The target is ribonuclease HII from a member of the Parcubacteria group, and the binder is a 71-residue miniprotein.

Target sequence: MFMPTRDLEYRLREEGYTAIVGIDEAGRGAWAGPLYAGAVILDDAGAEVLSGIVKDSKVMTAHQRDNAYNAIVANALAWGVGCSSHDEIDTLGLARANQLAAERALQQLTQPYDYVILDGRLTVSFDIPQQSIIDGDAKCLSIAAASIIAKVSRDRVMRECHEQYPEYGFDTHVGYGTREHQTALNTYGACPLHRKSYAPIRALLSL

Starting binder sequence: MTEVEELKEEIAKLFKEFKEEYFDIPKEDAATEFFDFLEHKGIPQERLSKRVKVLQDYQAFLQELIDEAYQ

Modelled complex:
């Protein structure tokens, strides 16, 4: 398919913006565990290195994502990661929890920024110029890099969750709704990491 | 049948198995989780990652399967 580019970032530079952050999340659809967001700022040097390594995350293997993660950490001008817990998802709702994860990722950045580009329909509540881009992780290199940061970070946490609660298959499905996951819910009930506000868990708890 | 056509047929069969197993997964996550599903099924990464043209053909074909499944 296509490699993400810096076309939007260059257009924003022509408009006078100097440091553009790409943001994406991972884990919105999972039945358990946290929601993660990545934030990445690239300069031209970092973008040159990463352009052949960072692809649309939808076509990368787990091994390729791990390699890309290491390359992003080594070559990005700045990067950050934020998360919202399953409790925060249940309490705040998914939309606000998603914004909160992105805002926390922005707060981890060690470099100033003046524009934010985000995947899909994600926004932040901060008063800063921002643009949400449908399929942004396929189109924009910094968003693609952010998606890898979010996905790899979340998958690592879900493997830790599997060590704590090995009954559910978190090392395989990373919390998504699979037949294995449903079978485990039916057999063992929900664990503390399950999102109680989500339909499958809510249905189980109401029985 | 060419190697590409055999791989596409295998991928279509595995995608059907994936959707049966991953019955509640958002469209935007389907491609990534499908690739991880293939790895767990033991599909050699060399068949997918070493052939850029074959990988590009898979990407387009996988997107067709996803679009069809989420109509």

The structures and the binding effects described here were all computed; none of them was measured in an experiment.

## Step 1: Tyr58→His

We began with a single substitution in the binder's last helix, Tyr58→His. It was predicted to be strongly advantageous and was carried forward. Neither side chain had a steady contact with the target, so the gain did not come from a direct touch. Elsewhere, the binder's Glu39 gained a side-chain hydrogen bond to the backbone of the target's Ala62, and Val52 packed against Thr61. Those contacts may have contributed, but they do not fully explain so large a change.

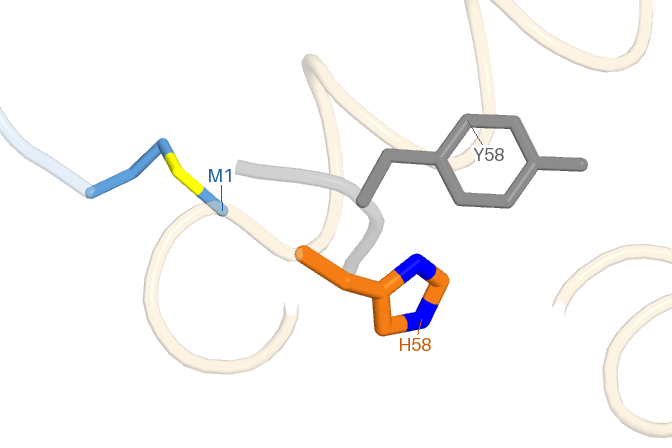
Close-up of Tyr58→His, with the old side chain in gray, the new one in orange and the target's Met1 in blue. The close-ups each come from a single predicted structure, whose polar contacts are dashed; the text follows the consensus of the predictions, so the two can differ.

## Step 2: Glu28→Arg + Gln56→Asp + Leu62→Ile

This trio was strongly disfavored by the calculation, and the parent sequence stayed as it was. At position 28, at the start of helix 2, a weak contact with the target's Lys58 gave way to a salt bridge between the new Arg and the target's Glu25. At position 56, in helix 3, the parent Gln had bonded through its side chain to the backbone of the target's Val59 and also to Gln64; Asp kept neither. Leu62 had offered little to begin with. The lost Gln56 bonds probably hurt, though the three substitutions were not separated.

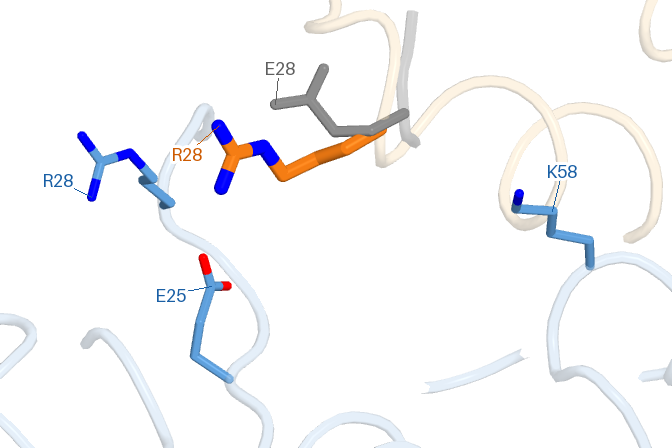
Close-up of Glu28→Arg, with the target's Glu25, Arg28 and Lys58.

## Step 3: Thr32→Ile

Thr32 sits in helix 2, facing the target's Lys151. Replacing it with Ile alone was computed to be highly unfavorable, so Thr stayed. This is a puzzling case, because Ile still packed against Lys151 and added Lys58. The binder's Glu21 did lose its packing on the target's Thr178, but the contacts do not account for the size of the drop. One plausible reading is that a wholly nonpolar side chain suits this polar, lysine-rich patch poorly.

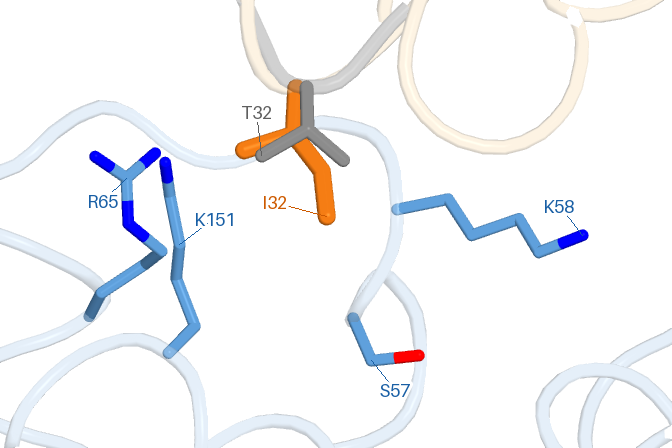
Close-up of Thr32→Ile, with the target's Ser57, Lys58, Arg65 and Lys151.

## Step 4: Phe23→Arg + Glu39→Leu

The pair was predicted to be severely damaging and was dropped. In the parent sequence, Phe23, on the loop after helix 1, packed against the target's Trp31, Gly177, Thr178, Arg179 and Gln182, while its backbone bonded to that of Gly177. Glu39, in helix 2, packed on Thr61 and Ala62 and bonded to Ala62's backbone. The model gave no dependable placement for either new side chain, so their contacts cannot be compared. Putting a positive charge where an aromatic ring had been, close to the target's Arg179, is a likely part of the problem.

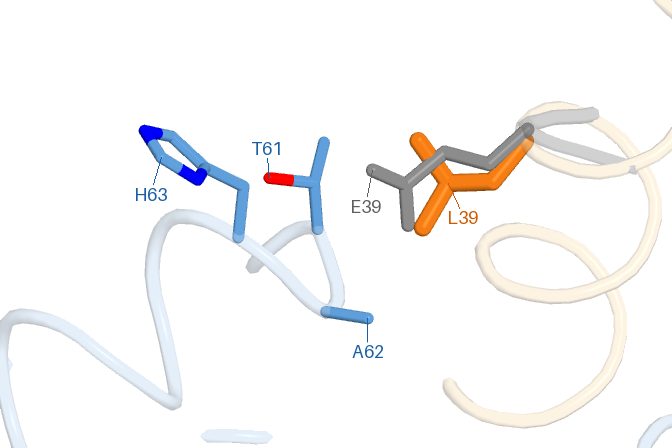
Close-up of Glu39→Leu, laid onto the earlier design's pose, with the target's Thr61, Ala62 and His63.

## Step 5: Phe23→Tyr + Asp29→Tyr

This double substitution substantially underperformed the parent sequence in silico and was not kept. Tyr23 still packed on the target's Trp31, Thr178 and Arg179, but it lost Gly177 and Gln182, along with the backbone bond to Gly177. Asp29, near the start of helix 2, had bonded to and packed against the target's Tyr176; its Tyr replacement bonded to Glu25 instead. Losing the Tyr176 partnership probably mattered, but the pair leaves the blame undivided.

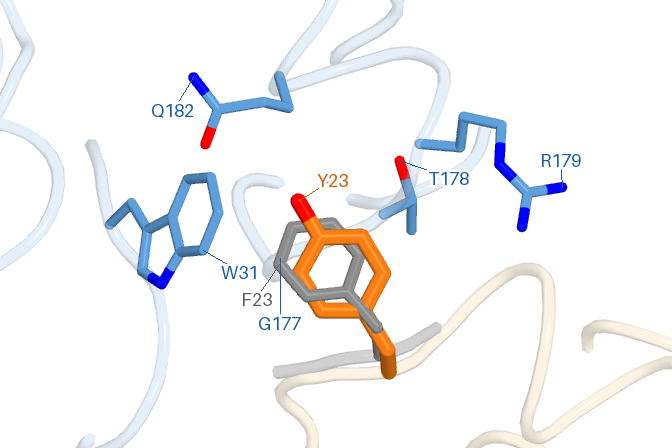
Close-up of Phe23→Tyr, with the target's Trp31, Gly177, Thr178, Arg179 and Gln182.

## Step 6: Lys19→Arg + Phe35→Met

Here the parent sequence was outperformed in silico by a clear margin, and both substitutions were carried forward. Position 19, in helix 1, had no steady target contact before or after. In helix 2, Met35 kept the packing that Phe35 had made on the target's Val59 and Met60, but gave up Thr61. Nearby, the binder's Gln56 now packed on the target's Asp56 and Val59, and Gln59 bonded to Asp56. A slimmer hydrophobic side chain may have let these neighbors settle closer, although the two substitutions were never tested apart.

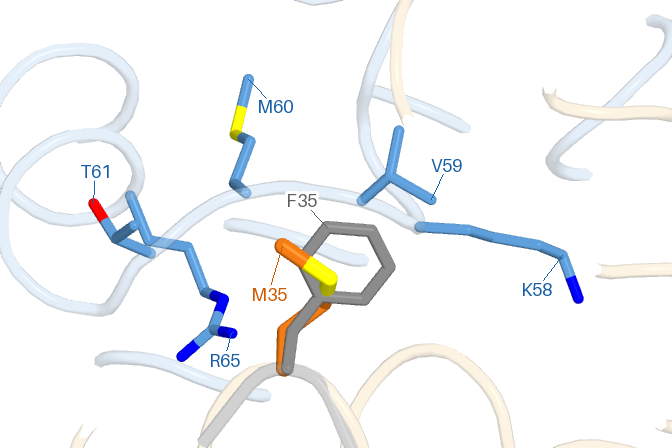
Close-up of Phe35→Met, with the target's Lys58, Val59, Met60, Thr61 and Arg65.

## Step 7: Glu20→Lys + Asp24→Glu + Glu33→Gln

The triple was predicted to be highly deleterious, and the parent sequence stood. Lys20 kept the bond from its backbone to the target's Arg179. Glu24, on the loop, still packed on Trp31 and Gly177, but the hydrogen bond that Asp24 had made to Trp31 was gone. Gln33, in helix 2, still packed on Tyr176 but no longer had a salt bridge with Lys151, as expected once its charge was removed. Either loss could have contributed.

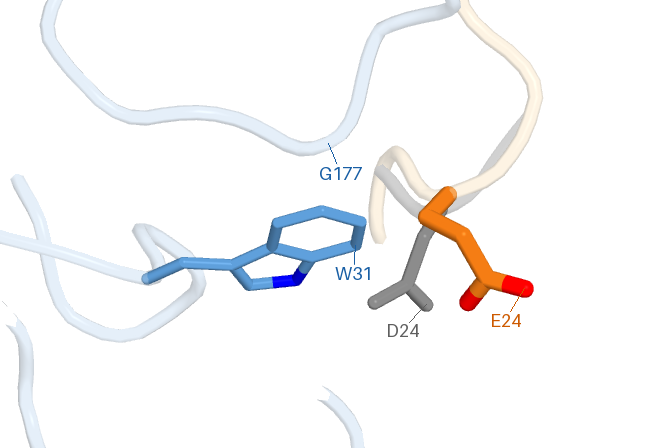
Close-up of Asp24→Glu, with the target's Trp31 and Gly177.

## Step 8: Glu20→Lys + Pro26→His

This pair came out neutral in the calculation; with no gain to show, it was not adopted. Lys20 again kept its backbone bond to the target's Arg179, a contact that does not depend on the side chain. Pro26, on the loop, had packed on Gly29 and Tyr176, whereas His26 made only faint contact with Arg28 and Gly29. The interface apparently had some slack here, even though the binder's Asp29 also lost its bond to Tyr176.

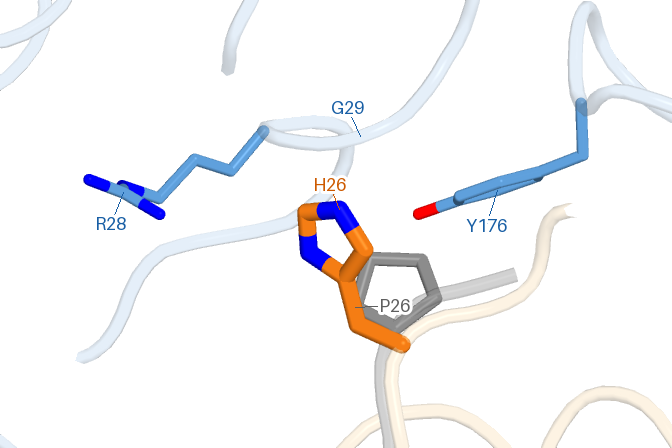
Close-up of Pro26→His, with the target's Arg28, Gly29 and Tyr176.

## Step 9: Asp24→Asn

Tested alone, this substitution was strongly disfavored by the calculation, and Asp24 was retained. Asn is almost the same size as Asp and still packed on the target's Trp31 and Gly177, with its backbone bond to Gly177 intact. What disappeared was the side-chain hydrogen bond to Trp31. Phe23's own backbone bond to Gly177 went too. The likeliest reading is that the acid's negative charge made it the better partner for Trp31.

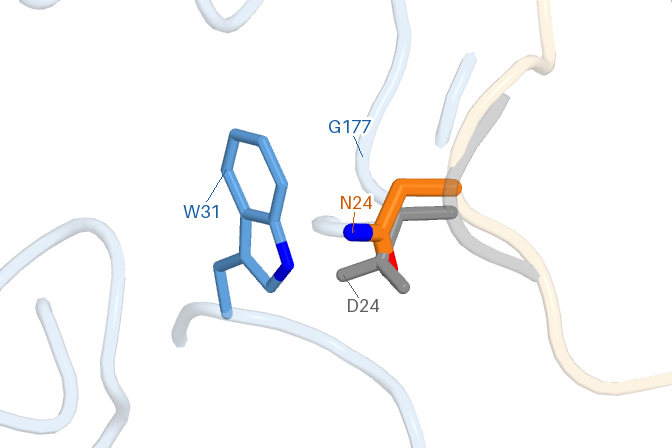
Close-up of Asp24→Asn, with the target's Trp31 and Gly177.

## Step 10: Phe23→Ser + Asp29→Trp

The calculation judged this combination deeply unfavorable, and it was set aside. Neither new side chain could be placed dependably, so there are no trustworthy new contacts to read. The parent Phe23 had covered five target residues from Trp31 to Gln182, and Ser is too small and polar to replace that surface. Asp29 had both bonded to and packed on Tyr176. The separate cost of Trp at position 29 remains unknown.

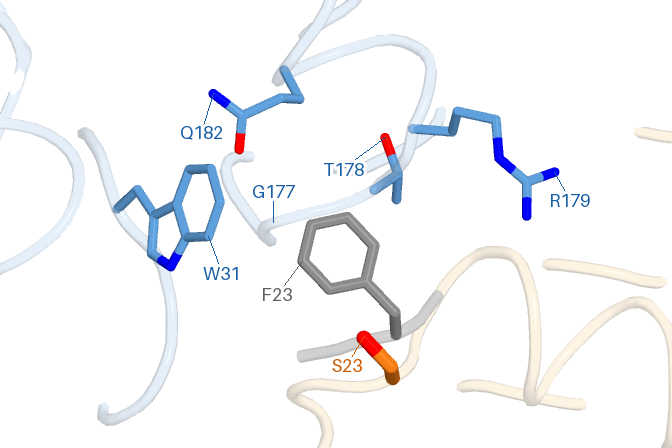
Close-up of Phe23→Ser, with the target's Trp31, Gly177, Thr178, Arg179 and Gln182.

## Step 11: Ile25→Pro + Thr32→Asp + Glu33→Met

These three together were predicted to be severely damaging, so the parent sequence was unchanged. Pro25, on the loop, lost Ile25's packing on the target's Tyr176. Asp32 made only faint contacts with Ser57, Lys58, Arg65 and Lys151. Met33 still packed on Tyr176 but could not form the salt bridge to Lys151. That missing charge pair is a reasonable suspect, with the lost Ile25 packing another.

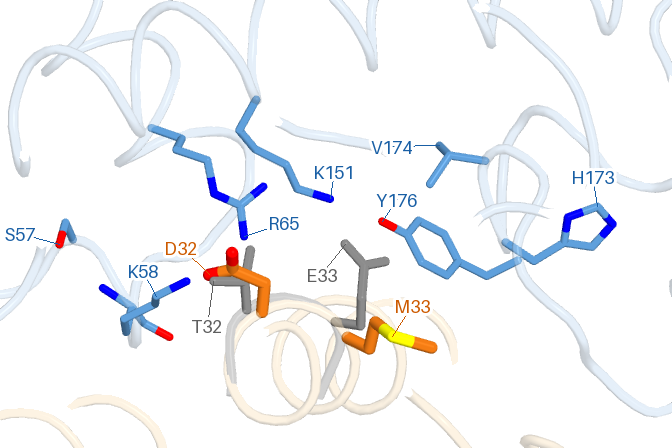
Close-up of Thr32→Asp and Glu33→Met, with the target's Ser57, Lys58, Arg65, Lys151, His173, Val174 and Tyr176.

## Step 12: Glu33→Trp

On its own, Trp at position 33 far underperformed the parent sequence in silico, and Glu33 remained. The large ring did gain surface, packing on the target's His173 and Val174 as well as Tyr176. It could not, however, replace the salt bridge with Lys151. The binder's Glu21 also lost its packing on Thr178 and its side-chain bond to Arg179's backbone. Extra aromatic contact evidently did not make up for the missing negative charge.

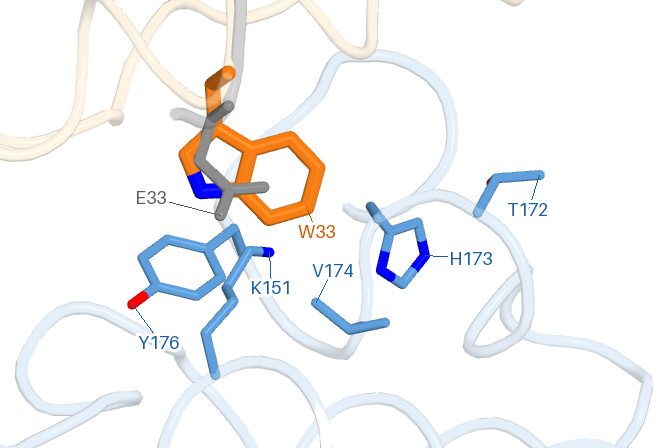
Close-up of Glu33→Trp, with the target's Lys151, Thr172, His173, Val174 and Tyr176.

## Step 13: Glu21→Asn + Glu39→Tyr + His40→Leu

The set was predicted to be deleterious, by a plain rather than a large margin, and was not kept. Asn21, at the end of helix 1, kept its bonds to the backbone of the target's Arg179 but lost the one to Glu180 and the packing on Thr178 and Arg179. Tyr39 still packed on Thr61 but lost Ala62, including the bond to its backbone. Leu40 packed on Thr172 just as His40 had. The shorter reach of Asn21 and the lost acid at position 39 are both candidates for the cost.

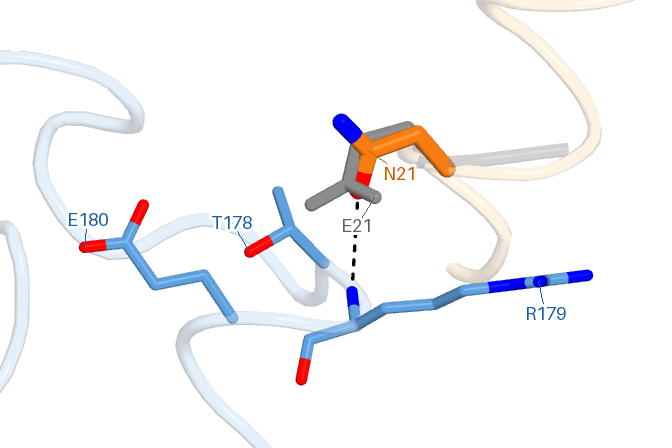
Close-up of Glu21→Asn, with the target's Thr178, Arg179 and Glu180.

## Step 14: Glu21→Ser + Thr32→Tyr + Gln56→Asp

This trio was computed to be highly unfavorable, leaving the parent sequence in place. Ser21 kept only the backbone-to-backbone bond with the target's Arg179. Tyr32 looked well connected, bonding to Ser57 and Ser147 and packing on Ser57, Arg65 and Lys151. Asp56 exchanged Gln56's bonds to Val59's backbone and Gln64 for a salt bridge with Lys55. New contacts at two positions did not rescue the design; the side-chain bonds lost at 21 and 56 may explain part of that.

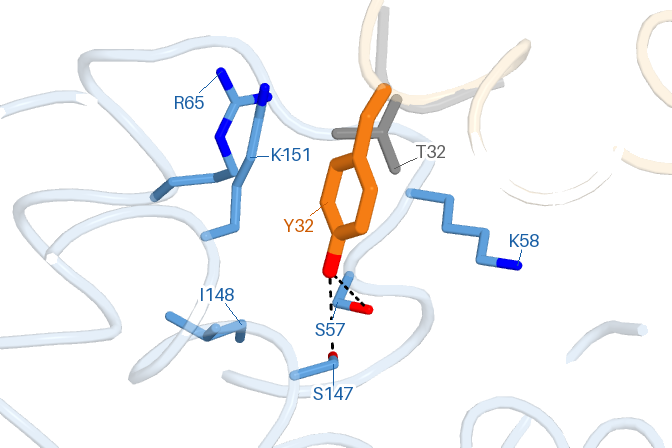
Close-up of Thr32→Tyr, with the target's Ser57, Lys58, Arg65, Ser147, Ile148 and Lys151.

## Step 15: Phe23→Ile

Ile at position 23, tried alone, was predicted to be tolerated, roughly level with the parent sequence, which was kept. Ile23 gave up packing on the target's Trp31, Gly177 and Gln182. It still packed on Thr178 and Arg179, and its backbone bond to Gly177 survived. A mid-sized hydrophobic side chain seems to have been enough here, even without an aromatic ring.

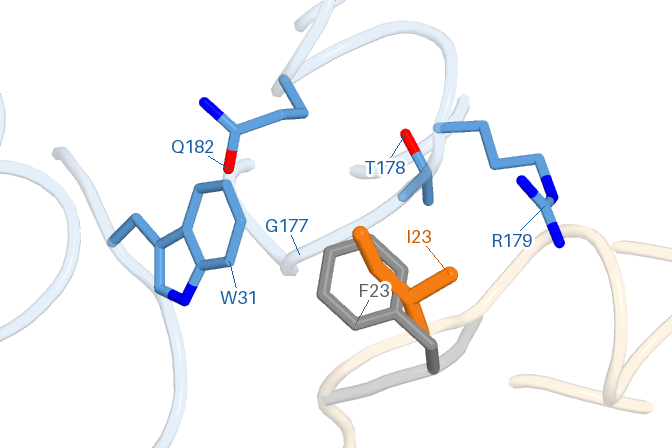
Close-up of Phe23→Ile, with the target's Trp31, Gly177, Thr178, Arg179 and Gln182.

## Step 16: Leu48→His

This helix 3 substitution was neutral by the calculation and was not adopted. Neither Leu48 nor His48 made a steady contact with the target, which fits the small effect. The binder's Glu39 did lose its packing on Thr61 and Ala62, with no clear predicted penalty.

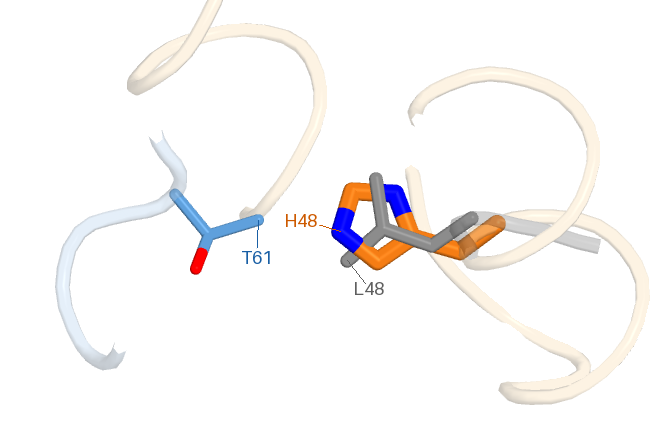
Close-up of Leu48→His, with the target's Thr61.

## Step 17: Ile25→Gln + Ala31→Glu

The pair was predicted to be severely damaging and went no further. Ile25 had packed on the target's Tyr176 and Ala31 on Lys58. Neither replacement settled into a dependable pose, so the new contacts are unknown. Swapping a greasy side chain for a polar one against Tyr176's ring is a plausible cause, but the effect of Glu31 was not isolated.

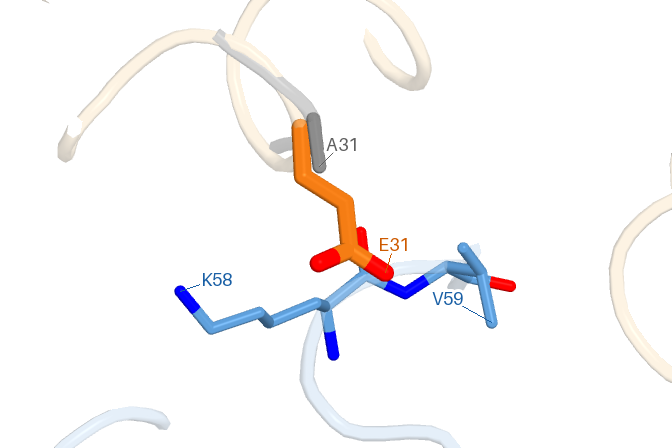
Close-up of Ala31→Glu, laid onto the earlier design's pose, with the target's Lys58 and Val59.

## Step 18: Leu48→His + Arg51→Leu + Glu64→Ser

This combination was predicted to be beneficial by a clear margin and was carried forward. His48 only grazed the target's Thr61, while positions 51 and 64 had no steady target contact before or after. Since Leu48→His had been neutral alone, the gain probably needed one or both of the other substitutions. The contacts do not show how; an effect on the binder's own folding or solubility is possible, but untested.

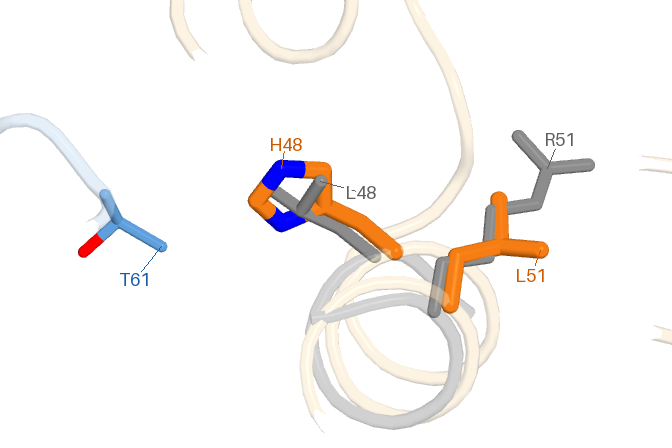
Close-up of Leu48→His and Arg51→Leu, with the target's Thr61.

## The final design

The design from step 18 was the best of the series, and was predicted to be far better than the start. It carried Lys19→Arg, Phe35→Met, Leu48→His, Arg51→Leu, Tyr58→His and Glu64→Ser.

Final binder sequence: MTEVEELKEEIAKLFKEFREEYFDIPKEDAATEFMDFLEHKGIPQERHSKLVKVLQDHQAFLQSLIDEAYQ

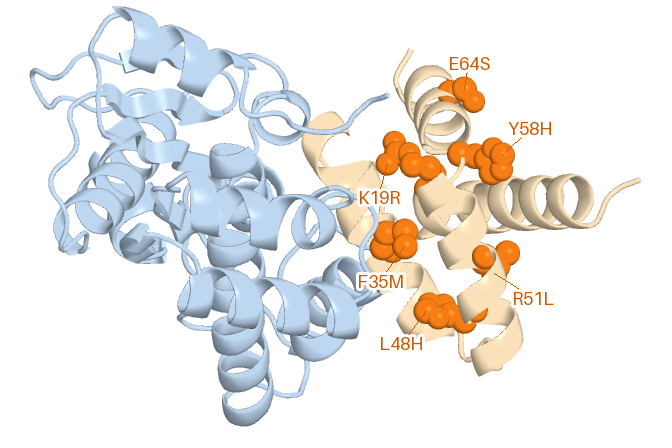
The whole final complex, with the target in pale blue, the binder in pale orange and the side chains that differ from the start as orange spheres.

## What this target wants from a binder

The predictions favored acids at two positions above all. Asp24 bonded to the target's Trp31, and even Asn was costly there. Glu33 paired with Lys151, and Trp alone could not replace it; Gln and Met also failed, though in combinations. Thr32 was best left alone: Ile was costly by itself, and Asp and Tyr appeared only in losing sets.

Position 23 called for a hydrophobic side chain. Phe and Ile scored alike, while Arg, Ser and Tyr all fell in damaging pairs. Ile25, against the target's Tyr176, should probably stay hydrophobic too, and Met served well at 35 over Val59 and Met60.

The evidence was less direct for Glu21, Asp29, Glu39 and Gln56, whose replacements were always tested in company. Their bonds to the target still argue for keeping them. Positions 20 and 26 looked more forgiving, since Lys and His were tolerated there together.

The gains themselves came largely from residues with little or no direct contact, such as position 58. For this target, the predictions favor preserving the charged and polar anchors, keeping the loop's hydrophobic contacts, and looking for improvement around them. A new contact was no guarantee of a better design.